Antibody Fv variants against formylmethanofuran dehydrogenase subunit G

The target is tungsten-containing formylmethanofuran dehydrogenase 2 subunit G, from Euryarchaeota.

Target sequence: MVKIVIHEERCHGCGNCVIACPVNACNSPNVWGGKGPEDGEDVVIKVVNGTVSVINEDLCEACMTCELACPVDAIEIKT

Starting Fv, numbered sequentially along each chain: VH: QVQLQESGPGLVKPSQTLSLTCSFSGFSSSSRYNPDGWIRQPSGKGLEWLAYIFGNDRTYYNPSLKSRLTISKDTSKNQVSLKITSVTAADTAVYFCAREAYRSLGYWGQGTLVTVSS VL: DIQMTQSTSSLSASVGDRVTITCRASQRISYFLAWYQQKPGKAVKLLIYYASNLQSGVPSRFSGSGSGTDYTLTISSLQQEDFATYFCQQSLELPPTFGQGTKLEIK

Backbone model:
Amino acid sequence: MVKIVIHEERCHGCGNCVIACPVNACNSPNVWGGKGPEDGEDVVIKVVNGTVSVINEDLCEACMTCELACPVDAIEIKT
Amino acid sequence: QVQLQESGPGLVKPSQTLSLTCSFSGFSSSSRYNPDGWIRQPSGKGLEWLAYIFGNDRTYYNPSLKSRLTISKDTSKNQVSLKITSVTAADTAVYFCAREAYRSLGYWGQGTLVTVSS
Amino acid sequence: DIQMTQSTSSLSASVGDRVTITCRASQRISYFLAWYQQKPGKAVKLLIYYASNLQSGVPSRFSGSGSGTDYTLTISSLQQEDFATYFCQQSLELPPTFGQGTKLEIK
């Protein structure tokens, strides 16, 4: 079972984790342009009001790419 | 073991359609979030990305060639295909298929040379 | 499009040397940078993904570093099999774009 932990106090909303997520890249054309997903798309994580938020935790496949992309260790995947 | 193998015509005349096929083996069929794609390299030149296709059939094309490119897949054969219409000598290159992992081209075929010549 | 520049097209070195190859992006790419090795007639090999992560099966003498627009690939002790052409690639935006390549030649 996957749990996505956001350390909001560390997050500056850079969006690296959102862009790096392969589920997001598959389901959101904007992610391939280095931009945030549109509302209503089947994405795992999205920047909302300046910090990353979990949108669809059940879509996460625990690849850990988002952790590698985050420069400030604001996102953690627990399995 | 993961393997990709390109198959192509070798020689194509100008104005014709170039068709390429990539055959995959050793891959799990359960992942749909890592796209397959095509990259080309003219002799002695740099690499140029052409197209991606995902397991849900979403496609992305290099905008400089977009109107001439079609990427497709045949899941029953574990194949991904590329067509390039109206070819010219500028389309002469080695063509590689690849599969992405970690936003990088993690697995590549050996490449197949396609020459466009009268 | 994001332009990727490898300012050195050819580099001569000897077995055992420490070698660095540089890559510069035309804008910040936030670690969305990969390094590839190409030898004639062979499949291209991914070395480094996400600027600094070593792909499975790649020898530990390879390492990547950098941030923002400036990235490097380092080979800590060059081996005979490392003579090849090396490409960087950004994966932040479509189209994914490659550097022009750096050919590493035996001195």

All structures and outcomes here are computed predictions, and none has been tested experimentally.

Round 1 puts phenylalanine in place of VH Tyr33, in CDR-H1, and predicted binding is about the same. Either ring lies against target Pro22, Val23, Cys26 and Glu61, so the hydroxyl appears dispensable. The starting design remains the running best.

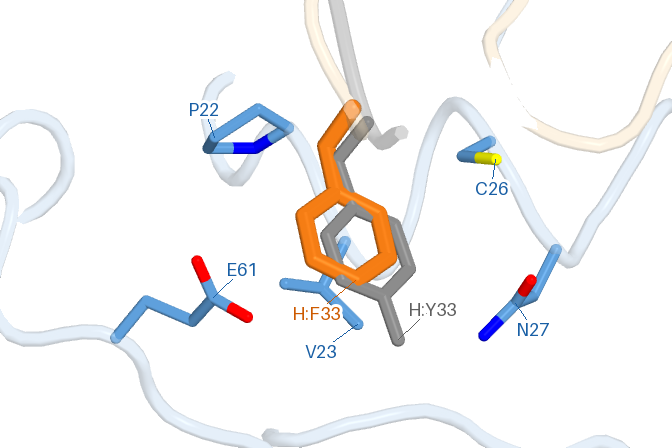
Phenylalanine (orange) in place of VH Tyr33 (gray), with target residues including Pro22, Val23, Cys26 and Glu61 in blue. These views use one predicted model apiece and draw its polar contacts as dashes; the discussion ignores those that don't recur across predictions.

Round 2 tries tryptophan in place of VH Tyr33, with no appreciable predicted change. The indole covers the same patch and adds a hydrogen bond to target Glu61, which may do little more than replace a bond to water. Tyrosine stays.

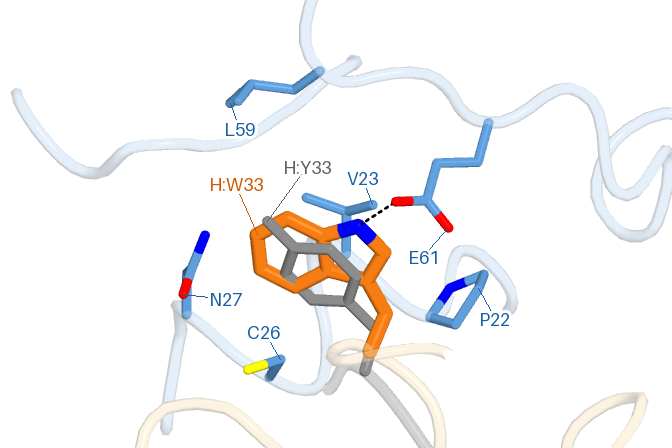
Tryptophan in place of VH Tyr33, near target Pro22, Val23, Cys26 and Glu61.

In round 3, methionine in place of VL Glu93, in CDR-L3, is expected to bind about as well as the running best. Both side chains rest against target Gly33, a contact that seems indifferent to charge. Glutamate is retained.

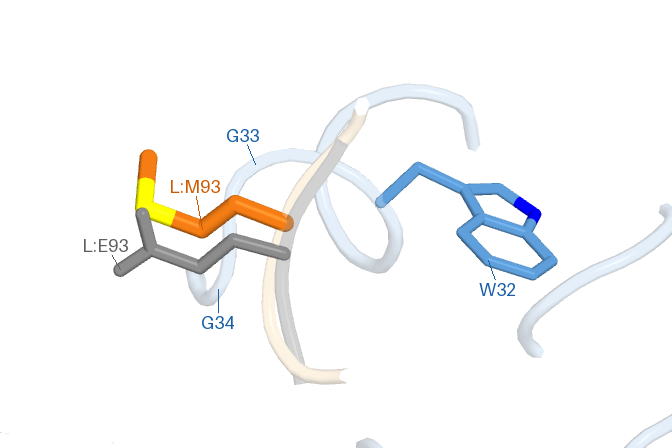
Methionine in place of VL Glu93, beside target Trp32, Gly33 and Gly34.

Round 4 sets isoleucine in place of VH Tyr33, and the prediction holds level. Isoleucine meets target Pro22, Val23 and Glu61 but gives up Cys26, while VH Tyr102 gains contact with target Leu68. A nonaromatic hydrophobic residue apparently serves here too, but is not adopted.

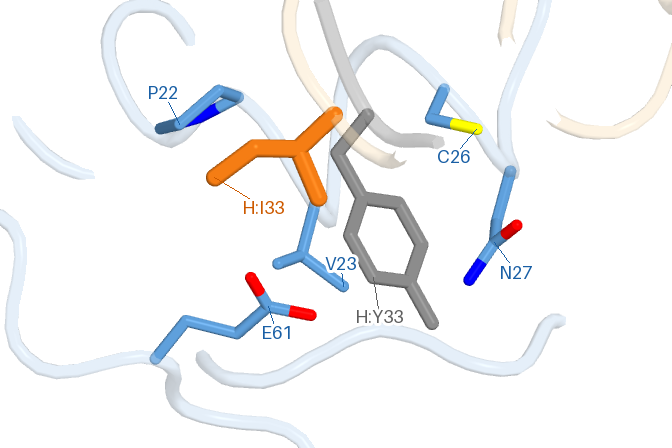
Isoleucine in place of VH Tyr33, with target Pro22, Val23, Cys26 and Glu61.

Round 5, lysine in place of VH Arg103 in CDR-H3, brings neither a predicted gain nor a loss. Arginine hydrogen-bonds to the backbone of target Ile19 and lies along Ile19 and Trp32, whereas lysine keeps only the Ile19 packing. VH Tyr102 picks up target Leu68 and VH Tyr60 loses target Pro29. Arginine stays, though its bond seems inessential.

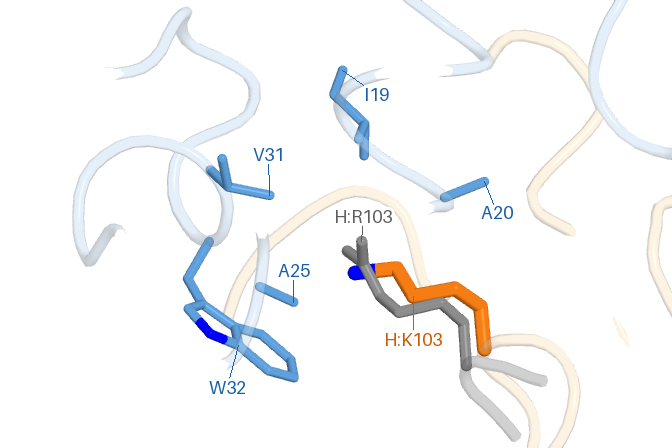
Lysine in place of VH Arg103, near target Ile19 and Trp32.

With tryptophan in place of the framework residue VL Tyr49 in round 6, expected binding is essentially unchanged. The larger ring turns a glancing contact with target Leu68 into a fuller one, without evident benefit, and is set aside.

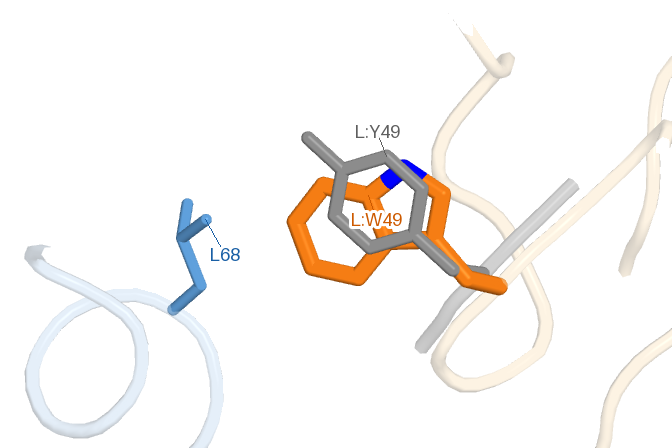
Tryptophan in place of VL Tyr49, beside target Leu68.

Round 7 tests glutamine in place of VH Arg103 and is predicted to roughly match the running best. Glutamine preserves the hydrogen bond to the target's Ile19 backbone but leans on Ala20 instead of Ile19 and Trp32. The positive charge looks unnecessary. The starting design still stands.

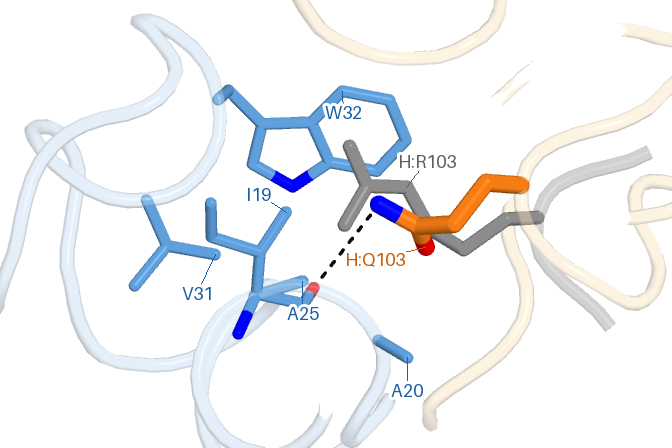
Glutamine in place of VH Arg103, with target Ile19, Ala20 and Trp32.

Round 8 puts isoleucine in place of VH Gly55, in CDR-H2, and the variant is expected to be a stronger binder. Glycine has no consistent target contact, and isoleucine only grazes target Cys26, while VH Tyr102 gains target Leu68. That Leu68 contact also appears in rounds 4 and 5 without benefit, so the contacts explain little. Replacing a flexible glycine may steady the loop. This becomes the running best.

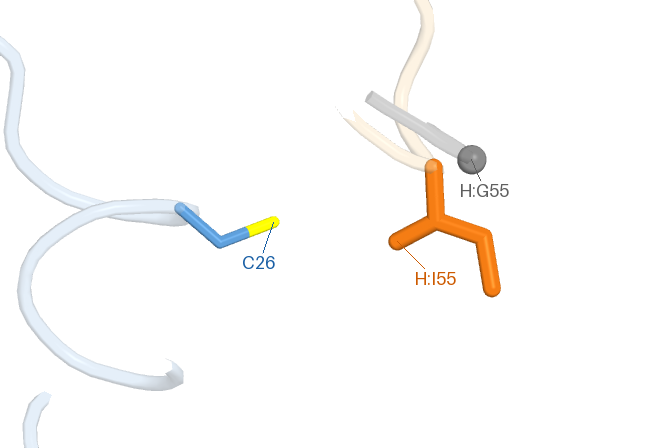
Isoleucine in place of VH Gly55, beside target Cys26.

In round 9, proline in place of VH Asn34, in CDR-H1, gives a large predicted loss. Asparagine only brushes target Pro22, and the variant cannot be placed reliably on the target, so its contacts are unknown. Proline restricts the backbone and removes its amide hydrogen, which may distort the loop carrying VH Tyr33. Asparagine stays.

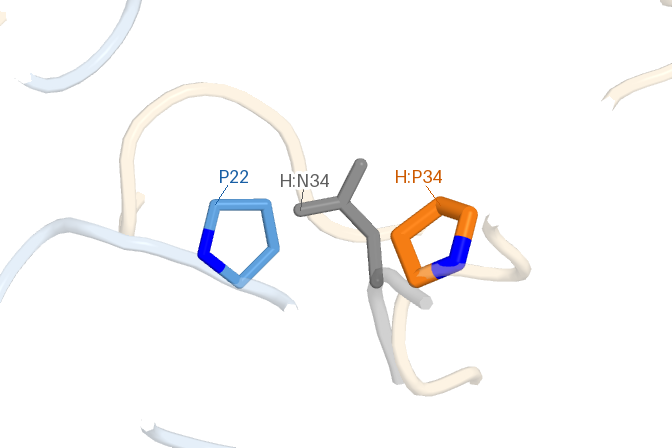
Proline in place of VH Asn34, overlaid on the earlier design's pose, near target Pro22.

Round 10 tries isoleucine in place of VH Arg103, and predicted binding hardly moves. Contact shifts from target Ile19 and Trp32 to Ala20, and the backbone hydrogen bond goes. VL Phe32 and Tyr50 both lose target Ala20, while VH Pro35 replaces VH Glu100 against target Trp32. These exchanges may cancel out, and arginine is kept.

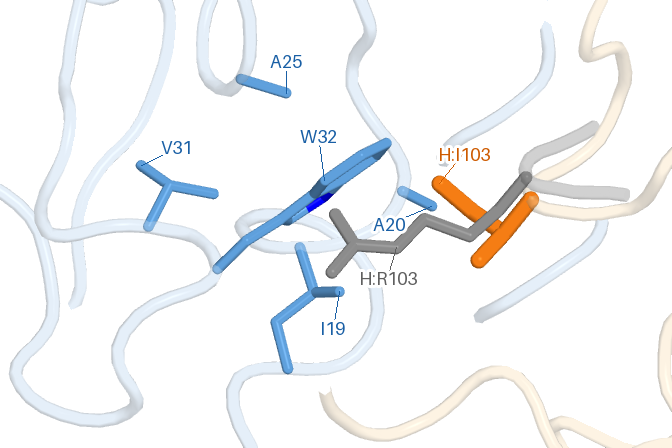
Isoleucine in place of VH Arg103, near target Ile19, Ala20 and Trp32.

Lysine in place of VH Arg58, in CDR-H2, makes round 11 a predicted tie. Arginine hydrogen-bonds to the target backbone at Cys26 and contacts Pro29, whereas lysine bonds to the backbone at Asn27. This stretch seems to accept either long donor, and the running best is unchanged.

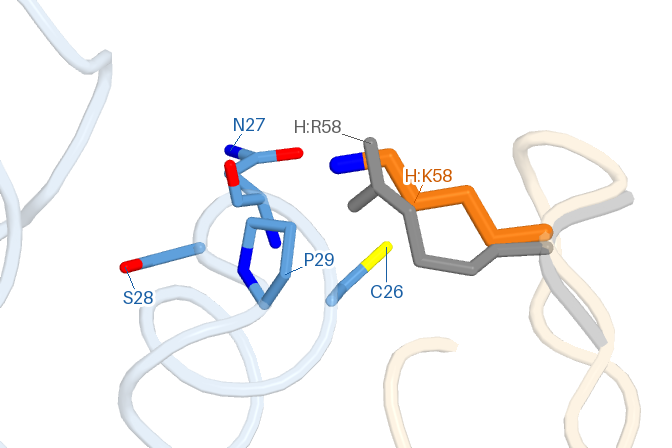
Lysine in place of VH Arg58, with target Cys26, Asn27 and Pro29.

Round 12 sets leucine in place of VL Pro96, in CDR-L3, for a predicted gain. Proline makes no lasting target contact, leucine just reaches target Trp32, and VH Glu100 loses its contact with that tryptophan. So light a touch hardly explains the result, although freeing the backbone may help the loop settle around Trp32. Leucine joins VH Ile55 in the running best.

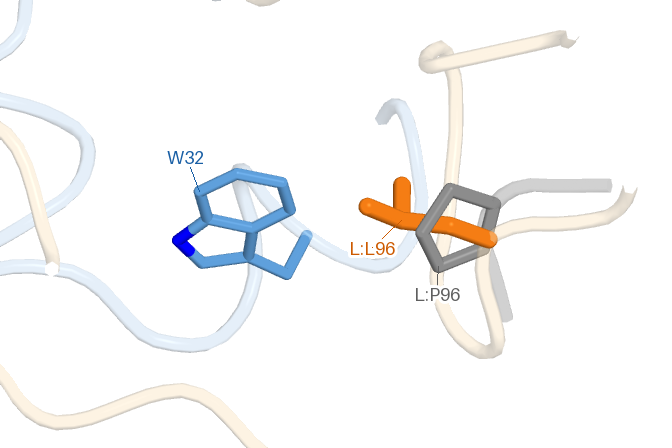
Leucine in place of VL Pro96, beside target Trp32.

With threonine in place of VH Arg103, the round 13 variant is expected to be a weaker binder. In the running best, arginine now bonds to the backbones of target Ile19 and Val31 while lying against Ile19 and Trp32. Threonine meets only Ala20. VL Tyr50 trades packing with target Ala20 and Thr65 for hydrogen bonds to Asn16 and the Ala69 backbone, the VL Ser30 backbone loses its bond to target Asn16, and VH Asn34 gains target Pro22. The VL rearrangement may be the cost, and threonine is dropped.

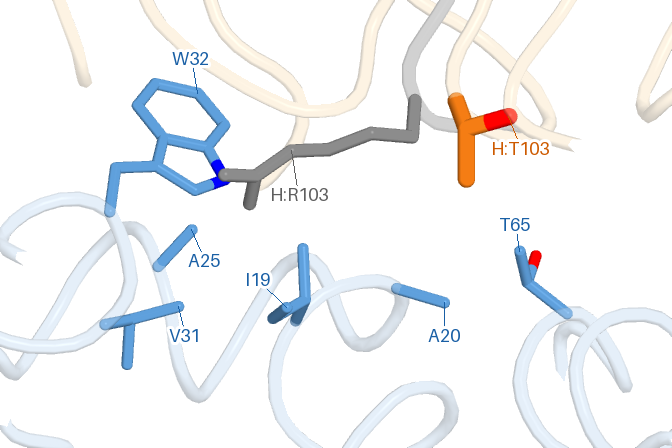
Threonine in place of VH Arg103, near target Ile19, Ala20, Val31 and Trp32.

Round 14 has glycine in place of VH Arg103, and expected binding stays about level. The position loses all steady target contact, VL Phe32 and Tyr50 leave target Ala20, and VL Glu93 leaves target Gly33. In possible compensation, VH Pro35 meets target Trp32, VH Tyr102 meets target Thr65, and VL Ser30 adds a hydrogen bond to target Asn16. Losing arginine's contacts therefore cannot alone explain the threonine result. Arginine remains.

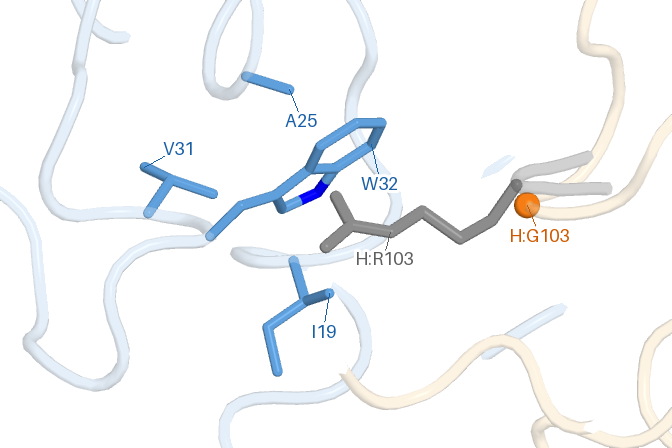
Glycine in place of VH Arg103, with target Ile19, Val31 and Trp32.

In round 15, tryptophan in place of VH Phe54, in CDR-H2, makes little predicted difference. Both rings contact target Cys26 and Trp32, but only phenylalanine also engages Ala25. The extra ring area seems to offer nothing, and phenylalanine stays.

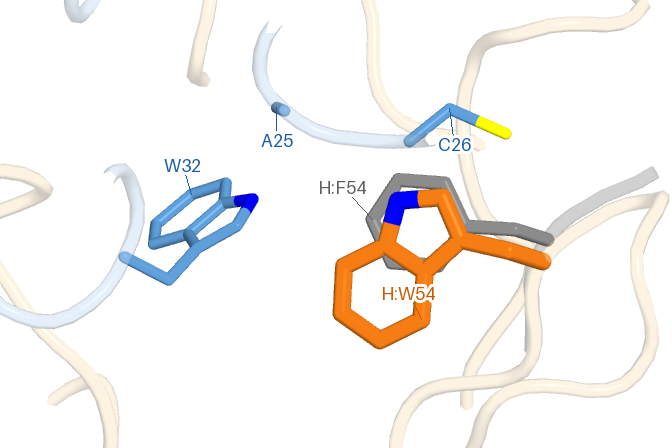
Tryptophan in place of VH Phe54, near target Ala25, Cys26 and Trp32.

Round 16 tests tryptophan in place of VH Ile55, with computed binding on a par with the running best. Each only skims target Cys26. VH Ser31 gains a hydrogen bond to target Glu61 and VL Leu92 contacts target Ile19, but VH Asn56 loses its packing and hydrogen bond with target Cys26. The tie fits the idea that replacing glycine matters more than the particular side chain. Isoleucine is retained.

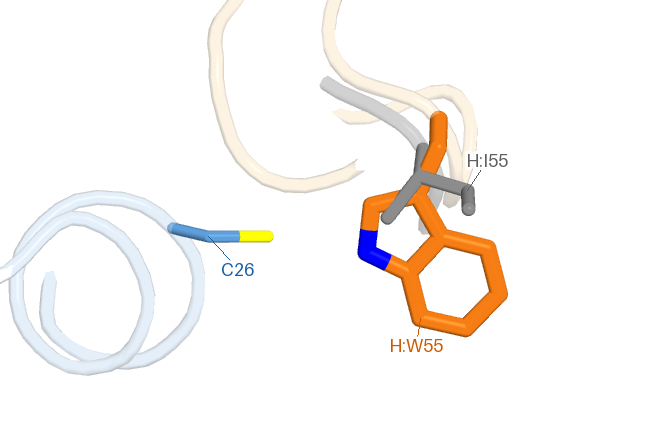
Tryptophan in place of VH Ile55, beside target Cys26.

Round 17 puts tryptophan in place of VH Arg103, and the result is expected to be a much weaker binder. The indole abandons target Ile19, Val31 and Trp32 for Ala20, Thr65 and Ala69, bonding to the Ala20 backbone. VL Phe32 and Tyr50 lose target Ala20. As with threonine, VL Tyr50 bonds to target Asn16 and the Ala69 backbone, and VL Ser30 loses its backbone bond to Asn16. The bulky ring plausibly crowds the surface that VL occupies, and it is not kept.

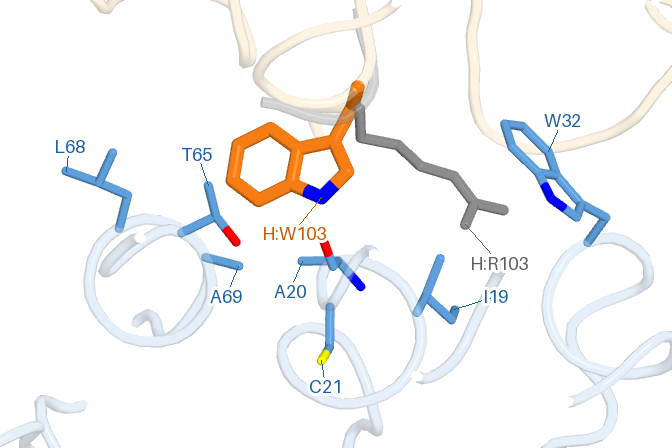
Tryptophan in place of VH Arg103, with target Ile19, Ala20, Trp32, Thr65 and Ala69.

In round 18, isoleucine in place of VL Tyr31, in CDR-L1, yields a predicted gain. Tyrosine sits at the fringe of target Asn16 and Pro71, whereas isoleucine nestles against Asn16 and Ala69. VL Ser30 now bonds to target Asn16 through its side chain instead of its backbone. The compact, branched residue probably fits this surface more closely, and it is carried forward.

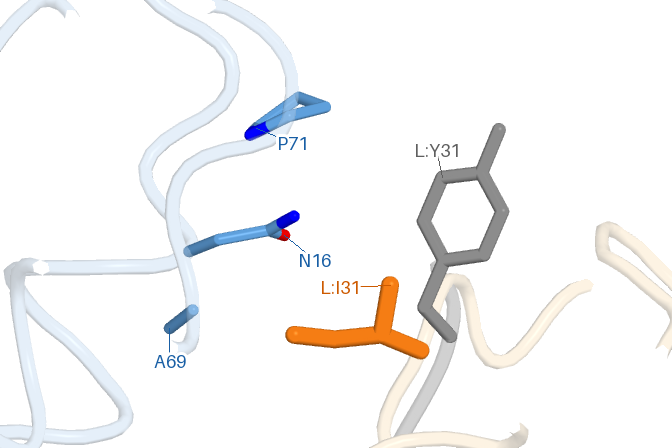
Isoleucine in place of VL Tyr31, near target Asn16, Ala69 and Pro71.

The best design overall combines VH Ile55, VL Leu96 and VL Ile31. It is expected to be a much stronger binder than the start, and its interface is modelled with confidence.

Final sequence: VH: QVQLQESGPGLVKPSQTLSLTCSFSGFSSSSRYNPDGWIRQPSGKGLEWLAYIFINDRTYYNPSLKSRLTISKDTSKNQVSLKITSVTAADTAVYFCAREAYRSLGYWGQGTLVTVSS VL: DIQMTQSTSSLSASVGDRVTITCRASQRISIFLAWYQQKPGKAVKLLIYYASNLQSGVPSRFSGSGSGTDYTLTISSLQQEDFATYFCQQSLELPLTFGQGTKLEIK

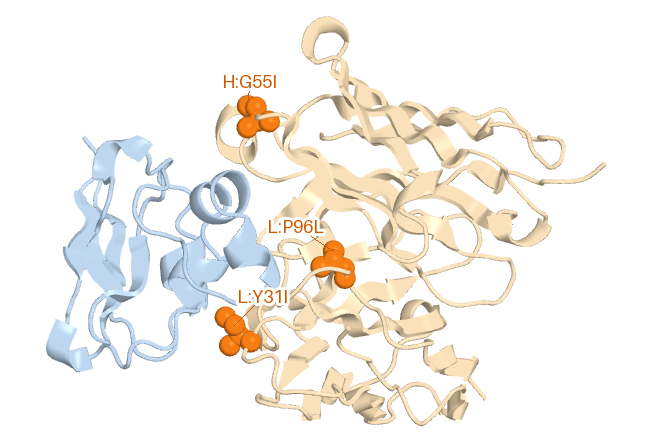
The whole final complex, with the target pale blue, the binder pale orange and side chains that differ from the start as orange spheres.

The predictions favor a binder that covers this mostly helical site with aromatic and aliphatic side chains. Target Trp32 is central, surrounded by VH Tyr52, Phe54, Tyr60 and Arg103 and by VL Leu94, which also bonds to it backbone to backbone. VL Ile31, Phe32, Tyr49 and Tyr50, with VH Tyr102, cover target Asn16, Ile19, Ala20, Leu68 and Ala69. Polar links complete the site: VH Asn56 and Arg58 bond to the target's Cys26 backbone, VH Arg32 forms a salt bridge with target Glu61, and VL Ser30 bonds to target Asn16. Many of these positions are never varied, so their importance is inferred from contacts alone.

Among those tested, the predictions favor a compact hydrophobic residue at VL 31, leucine over proline at VL 96, and isoleucine or tryptophan over glycine at VH 55. VH 33 accepts every hydrophobic residue tried, VH 58 takes arginine or lysine, and larger rings at VH 54 or VL 49 add nothing evident. VH 103 tolerates arginine, lysine, glutamine, isoleucine or glycine in the backgrounds tested. The predicted losses argue for avoiding threonine and especially tryptophan there, and proline at VH 34.